A tryptophan on a helix, with an isoleucine and a lysine about a turn away, marks the binding site on this target, a domain of unknown function from Eubacteriales described from an E. rectale gene. The binder is a 94-residue minibinder. Nothing here has been made or tested, so every structure and outcome is computed.

Target sequence: MVSEKLEKHICDTIKEWQMKIGYQEEPMKLYYPEESLRGLLDIPEDTDLYEALAWFINEVQARLGVIKCSNNGDRYCLEIPPVGCKYIAEEIKDSAFLKDFLEIITSKKGSLEQIADCFRKYDENFVLEDRTADGLGHVYYFTNTDIDDYMYCVESDDFGITYHRFVREDYEKLLNEGGHHHHE

Starting binder: MKKYDYTKMEATDWEVSEDGSLATLDMEVEGDILEFLVKIDGDRLIVILQELPKFSKSELRAIRDEVLEFLENDAGIDVDAYAIYFGPSGLKLE

The two are predicted to dock like this:
Amino acid sequence: MVSEKLEKHICDTIKEWQMKIGYQEEPMKLYYPEESLRGLLDIPEDTDLYEALAWFINEVQARLGVIKCSNNGDRYCLEIPPVGCKYIAEEIKDSAFLKDFLEIITSKKGSLEQIADCFRKYDENFVLEDRTADGLGHVYYFTNTDIDDYMYCVESDDFGITYHRFVREDYEKLLNEGGHHHHE
Amino acid sequence: MKKYDYTKMEATDWEVSEDGSLATLDMEVEGDILEFLVKIDGDRLIVILQELPKFSKSELRAIRDEVLEFLENDAGIDVDAYAIYFGPSGLKLE
């Protein structure tokens, strides 16, 4: 089992929040399905998730503080204490790409073309795929994962732009479940 | 996929930070609590819903409308004065 994937996901999620609402001196709550935690910890189905989470909490405590874990019905809640949120705010630099991206999606005049221009600014070889037939909207990502390694599923309508960022492995699972029909 | 009638959602808690920089909003529908973070940042009203993609697109629209109605009618925020962002709070597999 590994700690780096889940730690990165926690930090990236909280950093995204901080780029939208600023650093807050409060605990931050993240909600994960069990399958997502198993994937991010790289553990098999027969591994005790509570033991793996206890191990993870100890591994990251020096940076993120003491994370509290609880079950919230169909999800696990990881509560990051203020010291961890402060570490994220002070020690993890804001992505210039993500800052530009969030500026577009939080504006009333944001558009899919502005999002394409935002990706193009950082790598002309970015990929844009039309997955609207699969219910995933317009999918943007970089071939150079050093810039940003998430899959961006974006939709636009008369109420604005919505997006979801996916870890690439999770996105590939999503495509396998819903994206390709096999005739009987 | 509609689990609840989100048009009947009601606020059960509204707390504004002492400096007014951030607010938390809890709304209840049929015993479930939805948590929102609310921030005004210049000409933007930012509302973060913590749990996505638990909801269909039509459900999200209903939730958004109820939140904005509360902010205008009960919290005294002129929502029309802002560019409004209402959206997800994190990375998620569907």
């Amino acid at each position: 089992m590994v700690s780096e994937k889940l730690e990165k996901h926690i930090c990236d999620t909280i950093k995204e929040w901080q780029m939208k609402i600023g650093y807050q001196e409060e605990p931050m709550k993240l909600y994960y399905p069990e399958e997502s935690l198993r994937g991010l910890l790289d553990i098999p189905e027969d591994t005790d998730l509570y033991e793996a989470l206890a191990w993870f909490i100890n591994e990251v405590q020096a940076r993120l503080g003491v994370i509290k874990c609880s079950n919230n019905g169909d999800r696990y809640c990881l509560e990051i204490p203020p010291v961890g949120c402060k570490y994220i705010a002070e020690e993890i630099k804001d992505s210039a790409f993500l800052k530009d991206f969030l500026e577009i999606i939080t504006s009333k005049k944001g558009s899919l073309e502005q999002i394409a221009d935002c990706f193009r600014k950082y790598d002309e070889n970015f990929v844009l795929e039309d997955r609207t037939a699969d219910g995933l909207g317009h999918v943007y990502y970089f071939t150079n994962t050093d810039i940003d390694d998430y899959m961006y599923c974006v939709e636009s309508d008369d109420f604005g732009i919505t997006y979801h960022r996916f870890v690439r492995e999770d996105y590939e699972k999503l495509l396998n479940e819903g994206g390709h029909h096999h005739h009987e | 996929m509609k689990k609840y009638d989100y048009t009947k959602m009601e606020a059960t808690d509204w707390e504004v930070s002492e400096d007014g920089s951030l607010a938390t909003l809890d709304m209840e529908v049929e015993g479930d609590i939805l948590e929102f973070l609310v921030k005004i940042d210049g000409d933007r009203l930012i509302v973060i819903l913590q749990e996505l993609p638990k909801f269909s697109k039509s459900e999200l629209r209903a939730i958004r409308d109820e939140v904005l109605e509360f902010l205008e009618n009960d919290a005294g925020i002129d929502v029309d004065a802002y560019a409004i962002y209402f959206g997800p709070s994190g990375l998620k597999l569907e």

At the start, the binder's strands lie against the target's Trp17, Lys20, Ile21 and Thr106, while a binder helix faces the acidic Glu155, Asp157 and Asp158. Each mutant is built on and compared with the reference, the best design so far. All mutations are in the binder.

What verdict would you give Q50N, S89G and L93P for binding the target?

Result: Neutral; predicted binding is about flat. The binder's Asn50 stays against the target's Trp17 and trades Tyr31 for a hydrogen bond to the Lys29 backbone. Gly89 leaves Trp17 and bonds through its backbone to His164, while position 93 moves from Phe166 to Leu174. The binder shifts, losing some salt bridges and gaining another, so the changes may cancel.

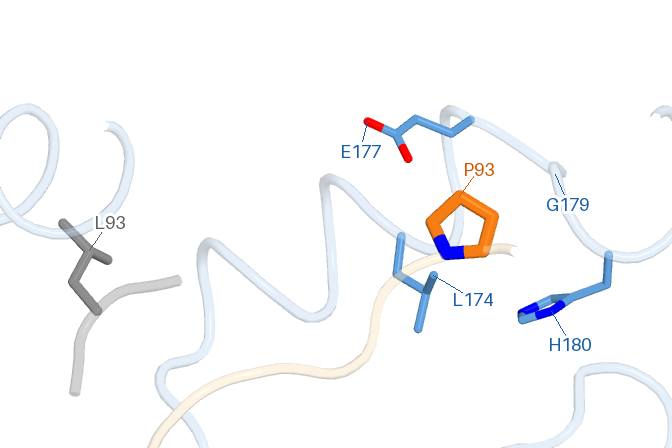
L93P near the target's Leu174 and Gly179, with the old binder laid onto the new pose, the old side chain in gray, the new one in orange and target residues in blue. The close-ups each come from a single predicted structure, whose polar contacts are dashed; the description keeps to bonds found in a majority of the models.

Were the binder to carry L37R, E51Q and R61V, how would it fare?

Result: Likely on par with the reference. In a shifted pose, the binder's Arg37 gives up the target's Trp17 but reaches Ile21, Glu26 and the Pro27 backbone. Gln51 leaves Tyr31 to hydrogen-bond with His164. Val61 keeps Phe159 but cannot form the old salt bridges to Asp157 and Asp158. The new polar contacts perhaps offset that loss.

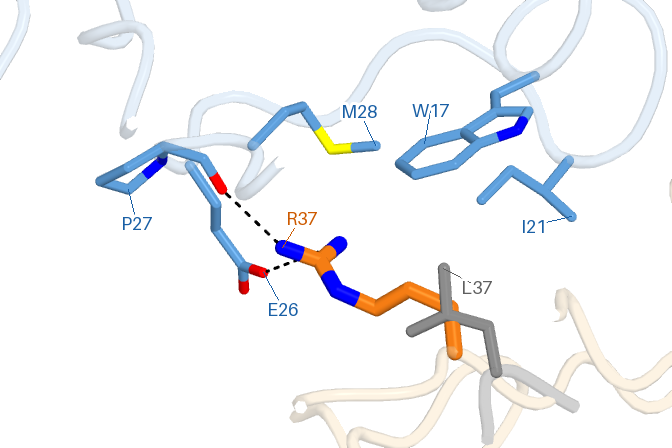
L37R with the target's Trp17, Ile21, Glu26 and Pro27.

Is binding gained or reduced with I46F, Y85R and S89H?

Result: Reduced, in the prediction. The binder's Tyr85 lay against the target's Lys20, Ile105 and Thr106, but Arg85 retains only Thr106. Phe46 moves from Lys20 to Ile21, and the binder's Ile48 also loses Lys20 as the pose shifts. His89 leaves Trp17 and finds Glu16, Tyr163 and a backbone bond to Lys20, apparently too little to replace the packing around that lysine.

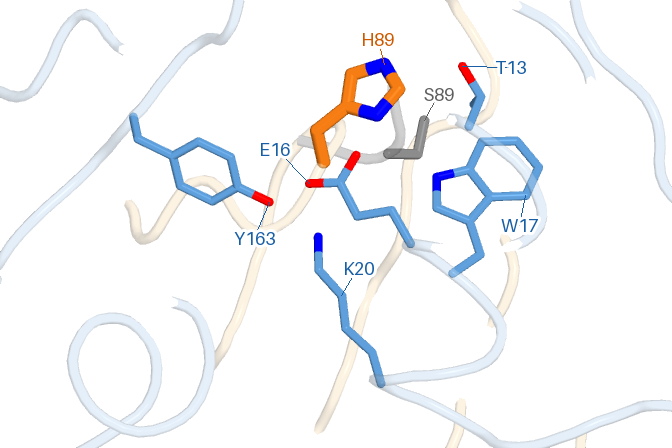
S89H with the target's Glu16, Trp17, Lys20 and Tyr163.

Does the mutant with E35L, S89T and L91Q enhance binding?

Result: No, it is predicted to reduce binding. The binder shifts, with Leu35 settling against the target's Lys29 and Tyr31, and Thr89 exchanging Trp17 for Thr162. Leu91 had rested on His9, Tyr150 and Arg165, whereas the polar Gln91 only grazes the target. Losing that hydrophobic contact is a plausible cause.

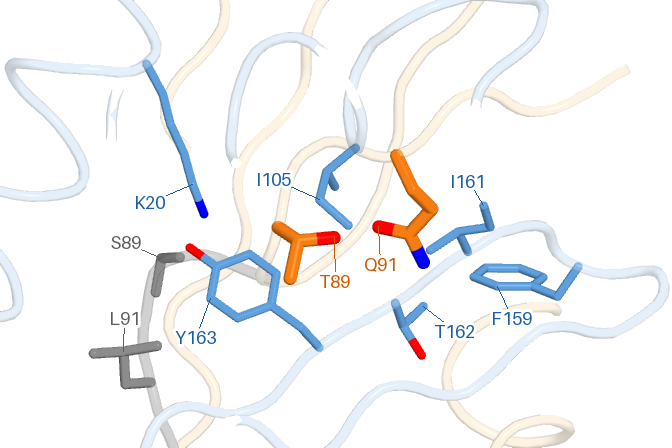
L91Q and S89T near the target's Ile105, Phe159 and Thr162, with the old binder laid onto the new pose.

What do Q50H, R61E and Y85F do to the strength of the complex?

Result: Nothing notable, by prediction. The binder's His50 keeps the target's Trp17 but not Tyr31. Glu61 makes no lasting contact, as might be expected of an acid facing acids, and the binder's Lys57 loses its salt bridges too. Phe85 lets go of Lys20 but still covers Ile105 and Thr106. New contacts from binder residues 33 to 35 in the shifted pose may compensate.

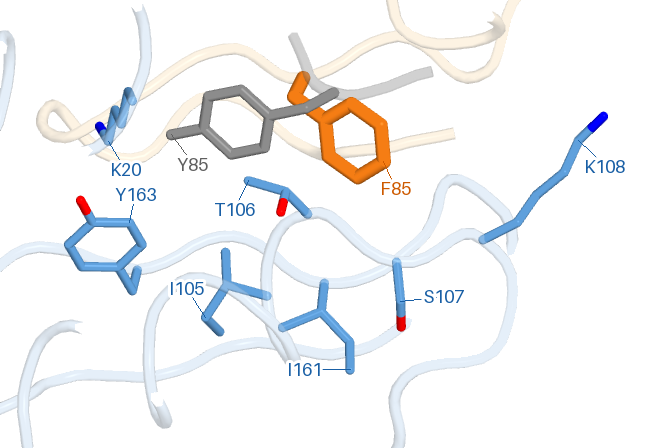
Y85F with the target's Lys20, Ile105, Thr106 and Ser107.

Does the mutant with E35L, R61Q and L93I lose affinity?

Result: Yes, predicted affinity is lost. In another shifted pose, the binder's Leu35 again meets the target's Lys29 and Tyr31. Gln61 keeps Phe159 without the salt bridges, and Ile93 leaves Phe166. Similar losses at 61 and 93 were tolerated earlier, so the contacts do not explain this well. Both mutants with E35L fare worse, though neither isolates it.

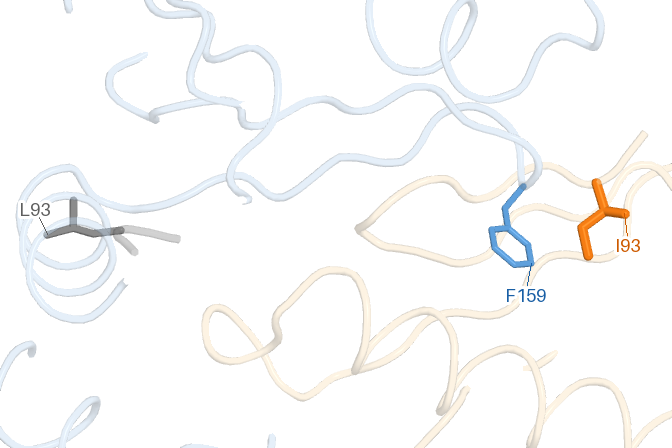
L93I near the target's Phe159, with the old binder laid onto the new pose.

What verdict would you give A83S, Y85R and P88R?

Result: Strongly unfavourable; predicted binding falls sharply. No reliable arrangement of the complex emerges, so only the old contacts can guide us. The binder's Ala83 touched the target's Lys108, Tyr85 covered Lys20 and Ile105, and Pro88 lay just within reach of Lys20. Two new arginines near that lysine could be repelled, and replacing proline may loosen the loop.

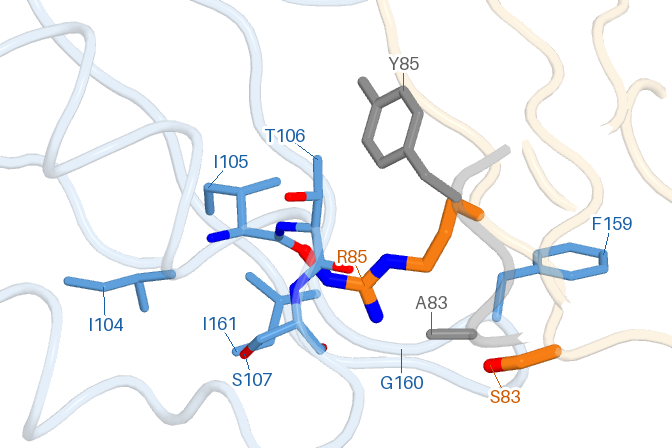
Y85R and A83S with the target's Ile105, Thr106 and Ser107.

Were the binder to carry E35Q, L37A and Y85E, how would it fare?

Result: Likely far worse than the reference. Again the binder finds no dependable placement. Its Glu35 had little contact to lose, but alanine is probably too short to replace Leu37 against the target's Trp17, and glutamate removes the ring from Ile105 and Thr106. Mutants with either charge at position 85 have now done poorly, which suggests that this patch prefers an uncharged ring.

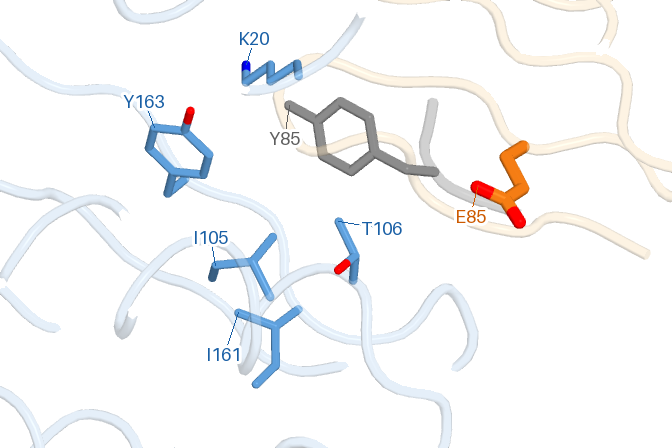
Y85E with the target's Lys20, Ile105, Thr106 and Tyr163.

Is binding gained or reduced with L52H, P53S and Y85F?

Result: Gained, by a large predicted margin, and this mutant becomes the reference. The binder's Leu52 and Pro53 had no stable contacts. After a shift in pose, His52 nestles among the target's His9, Thr13, Tyr31 and Tyr32, and both it and the binder's Gln50 pair backbone to backbone with Tyr31. Ser53 only skims the surface. Phe85 lacks the hydroxyl for a bond to Lys20, but keeps the old packing and adds Tyr163.

Y85F also appeared in a neutral mutant, so the loop is the likelier source of the gain. Removing proline may free it to lie along the target's strand.

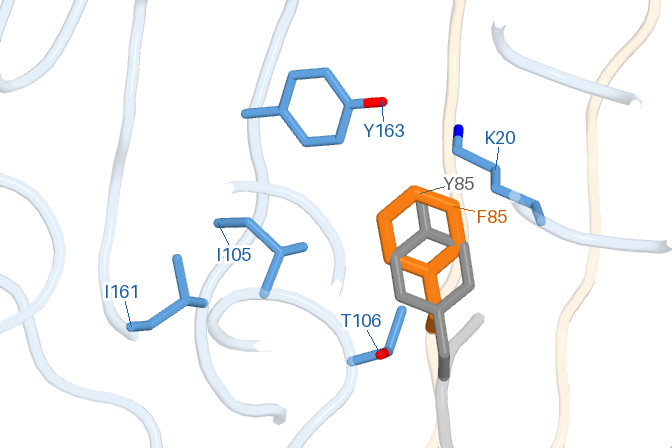
Y85F with the target's Lys20, Ile105, Thr106 and Tyr163.

Does the mutant with K39R, E51K and L91A enhance binding?

Result: No, predicted binding drops steeply. The complex has no trustworthy pose. In the reference, the binder's Lys39 rests on the target's Ile21, Glu51 forms a salt bridge with Arg75, and Leu91 lies against Leu136 and His164. Lys51 would put like charges together and Ala91 would offer much less hydrophobic surface, so either could be responsible.

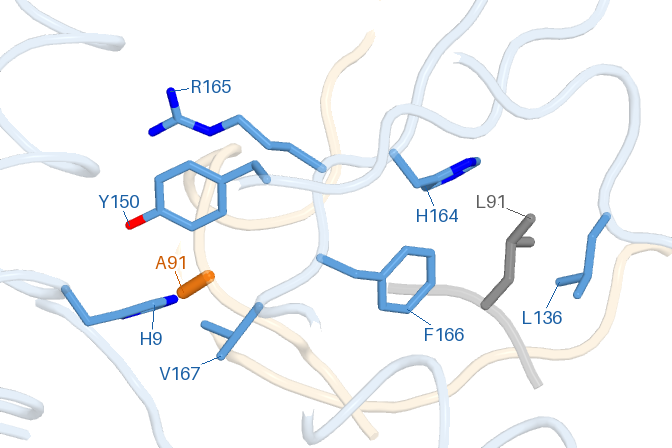
L91A near the target's Leu136 and His164, with the mutant laid onto the earlier design's pose.

What do R44K, I48V and L91E do to the strength of the complex?

Result: They weaken it greatly in the model. The binder's Arg44 formed a salt bridge with the target's Glu103 and hydrogen bonds to Thr106. Lys44 has the same charge yet only brushes Thr106, which suggests that arginine's reach and forked tip matter. The shorter Val48 keeps Trp17 but loses Lys20 and Ile21. Glu91 leaves Leu136, and the binder's Gln50 loses its backbone pairing with Tyr31.

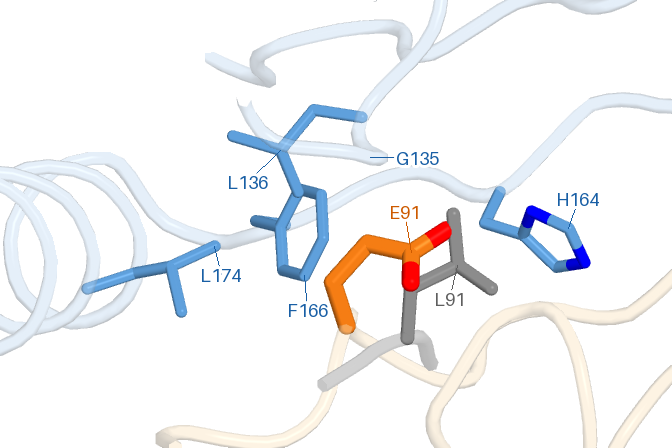
L91E with the target's Leu136, His164 and Phe166.

Does the mutant with R44E, H52A and L60Q lose affinity?

Result: Yes, a great deal of predicted affinity is lost. The binder's Glu44 keeps the target's Thr106 but swaps Glu103 for a salt bridge with Lys20. Ala52 loses both the histidine's packing and its backbone pairing with Tyr31, hinting that the ring helps seat this loop. A new hydrogen bond from Gln60 to His164 and salt bridges from the binder's Arg61 do not appear to compensate.

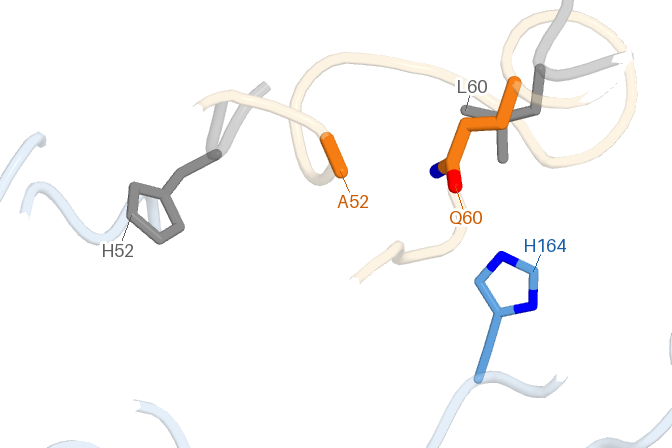
H52A and L60Q near the target's His164, with the old binder laid onto the new pose.

What verdict would you give M1Y, R44Q and I46E?

Result: Strongly unfavourable; predicted binding goes far down. The binder's position on the target becomes uncertain. Its Met1 had contacted the target's Asp74 and Arg75. Gln44 has no charge to pair with Glu103, and Glu46 replaces a hydrophobic side chain that lay against Lys20. Arg44 is a suspect again, though it never changes alone.

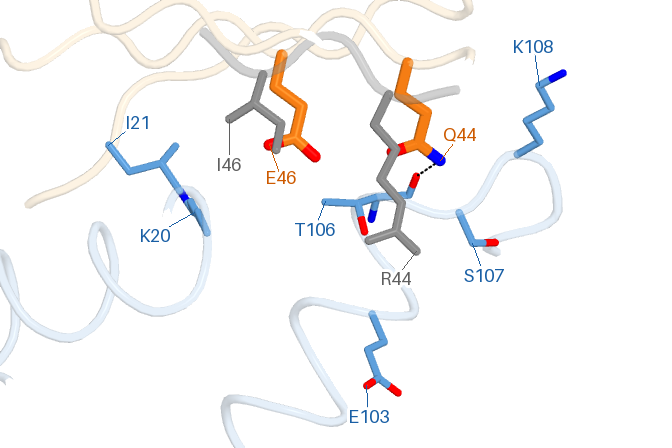
R44Q and I46E with the target's Lys20, Glu103 and Thr106.

Were the binder to carry L37Y, E51D and G90K, how would it fare?

Result: Likely better, and it becomes the new reference. The binder's Leu37 had only light contact with the target's Trp17, Ile21 and Met28. The larger Tyr37 fits against them and hydrogen-bonds to the Lys29 backbone. Asp51 preserves the salt bridge with Arg75 and adds contact with Tyr31, while Lys90 reaches Asp170 for a salt bridge that glycine could not make. Any of the three may contribute.

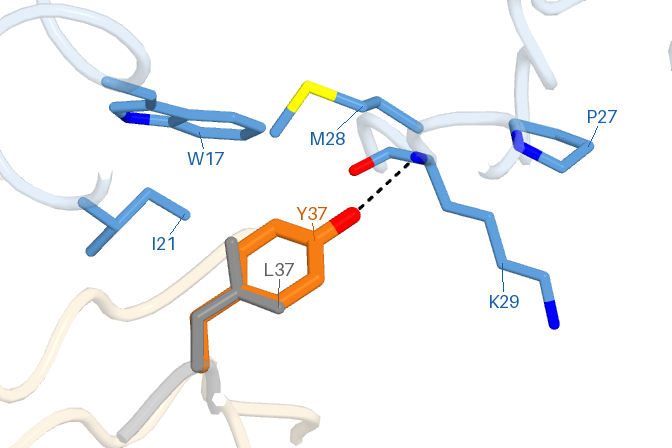
L37Y with the target's Trp17, Ile21, Met28 and Lys29.

Is binding gained or reduced with Y37I, K57L and A83G?

Result: Greatly reduced, as modelled. The binder's Ile37 holds only the target's Ile21, giving up Trp17, Met28 and the bond to Lys29. Leu57 touches Leu136 and Glu155, but loses lysine's salt bridge to Glu155 and its hydrogen bond to the Gly135 backbone. Gly83 has hardly any contact with Lys108 and may destabilize its strand. These losses probably add up.

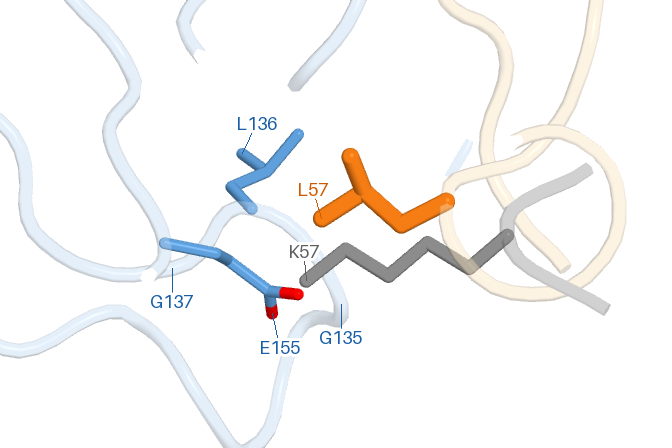
K57L with the target's Gly135, Leu136 and Glu155.

The best design overall carries L52H, P53S and Y85F together with L37Y, E51D and G90K. It is predicted to bind far better than the starting binder, with a confidently modelled interface.

Final binder: MKKYDYTKMEATDWEVSEDGSLATLDMEVEGDILEFYVKIDGDRLIVILQDHSKFSKSELRAIRDEVLEFLENDAGIDVDAYAIFFGPSKLKLE

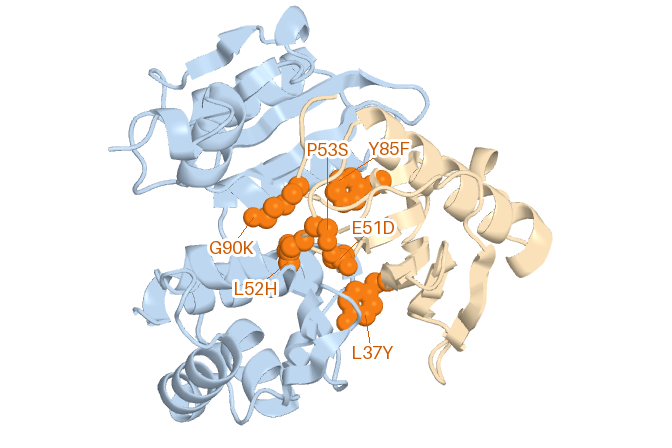
The whole final complex, with the target in pale blue, the binder in pale orange and the side chains that differ from the start as orange spheres.

What does this target want from a binder?

The predictions favor covering its Trp17, Lys20 and Ile21 with the binder's Tyr37, Ile46 and Ile48, and its Ile105 and Thr106 with an aromatic ring at position 85. They favor a loop that pairs backbones with the target's Tyr31, with histidine at 52 and serine at 53, and leucine at 91 against His164. Around these, they favor matched charges: the binder's Arg44 with Glu103, an acid at 51 with Arg75, and Lys90 with Asp170. The salt bridges from binder positions 57 and 61 seem more dispensable.

Because the mutations come in groups, the warnings are inferences. The predictions argue against replacing Arg44, even with lysine, against a charge at 85 or a positive one at 51, against small or polar residues at 91, and against trimming the side chains at 37, 48 and 52.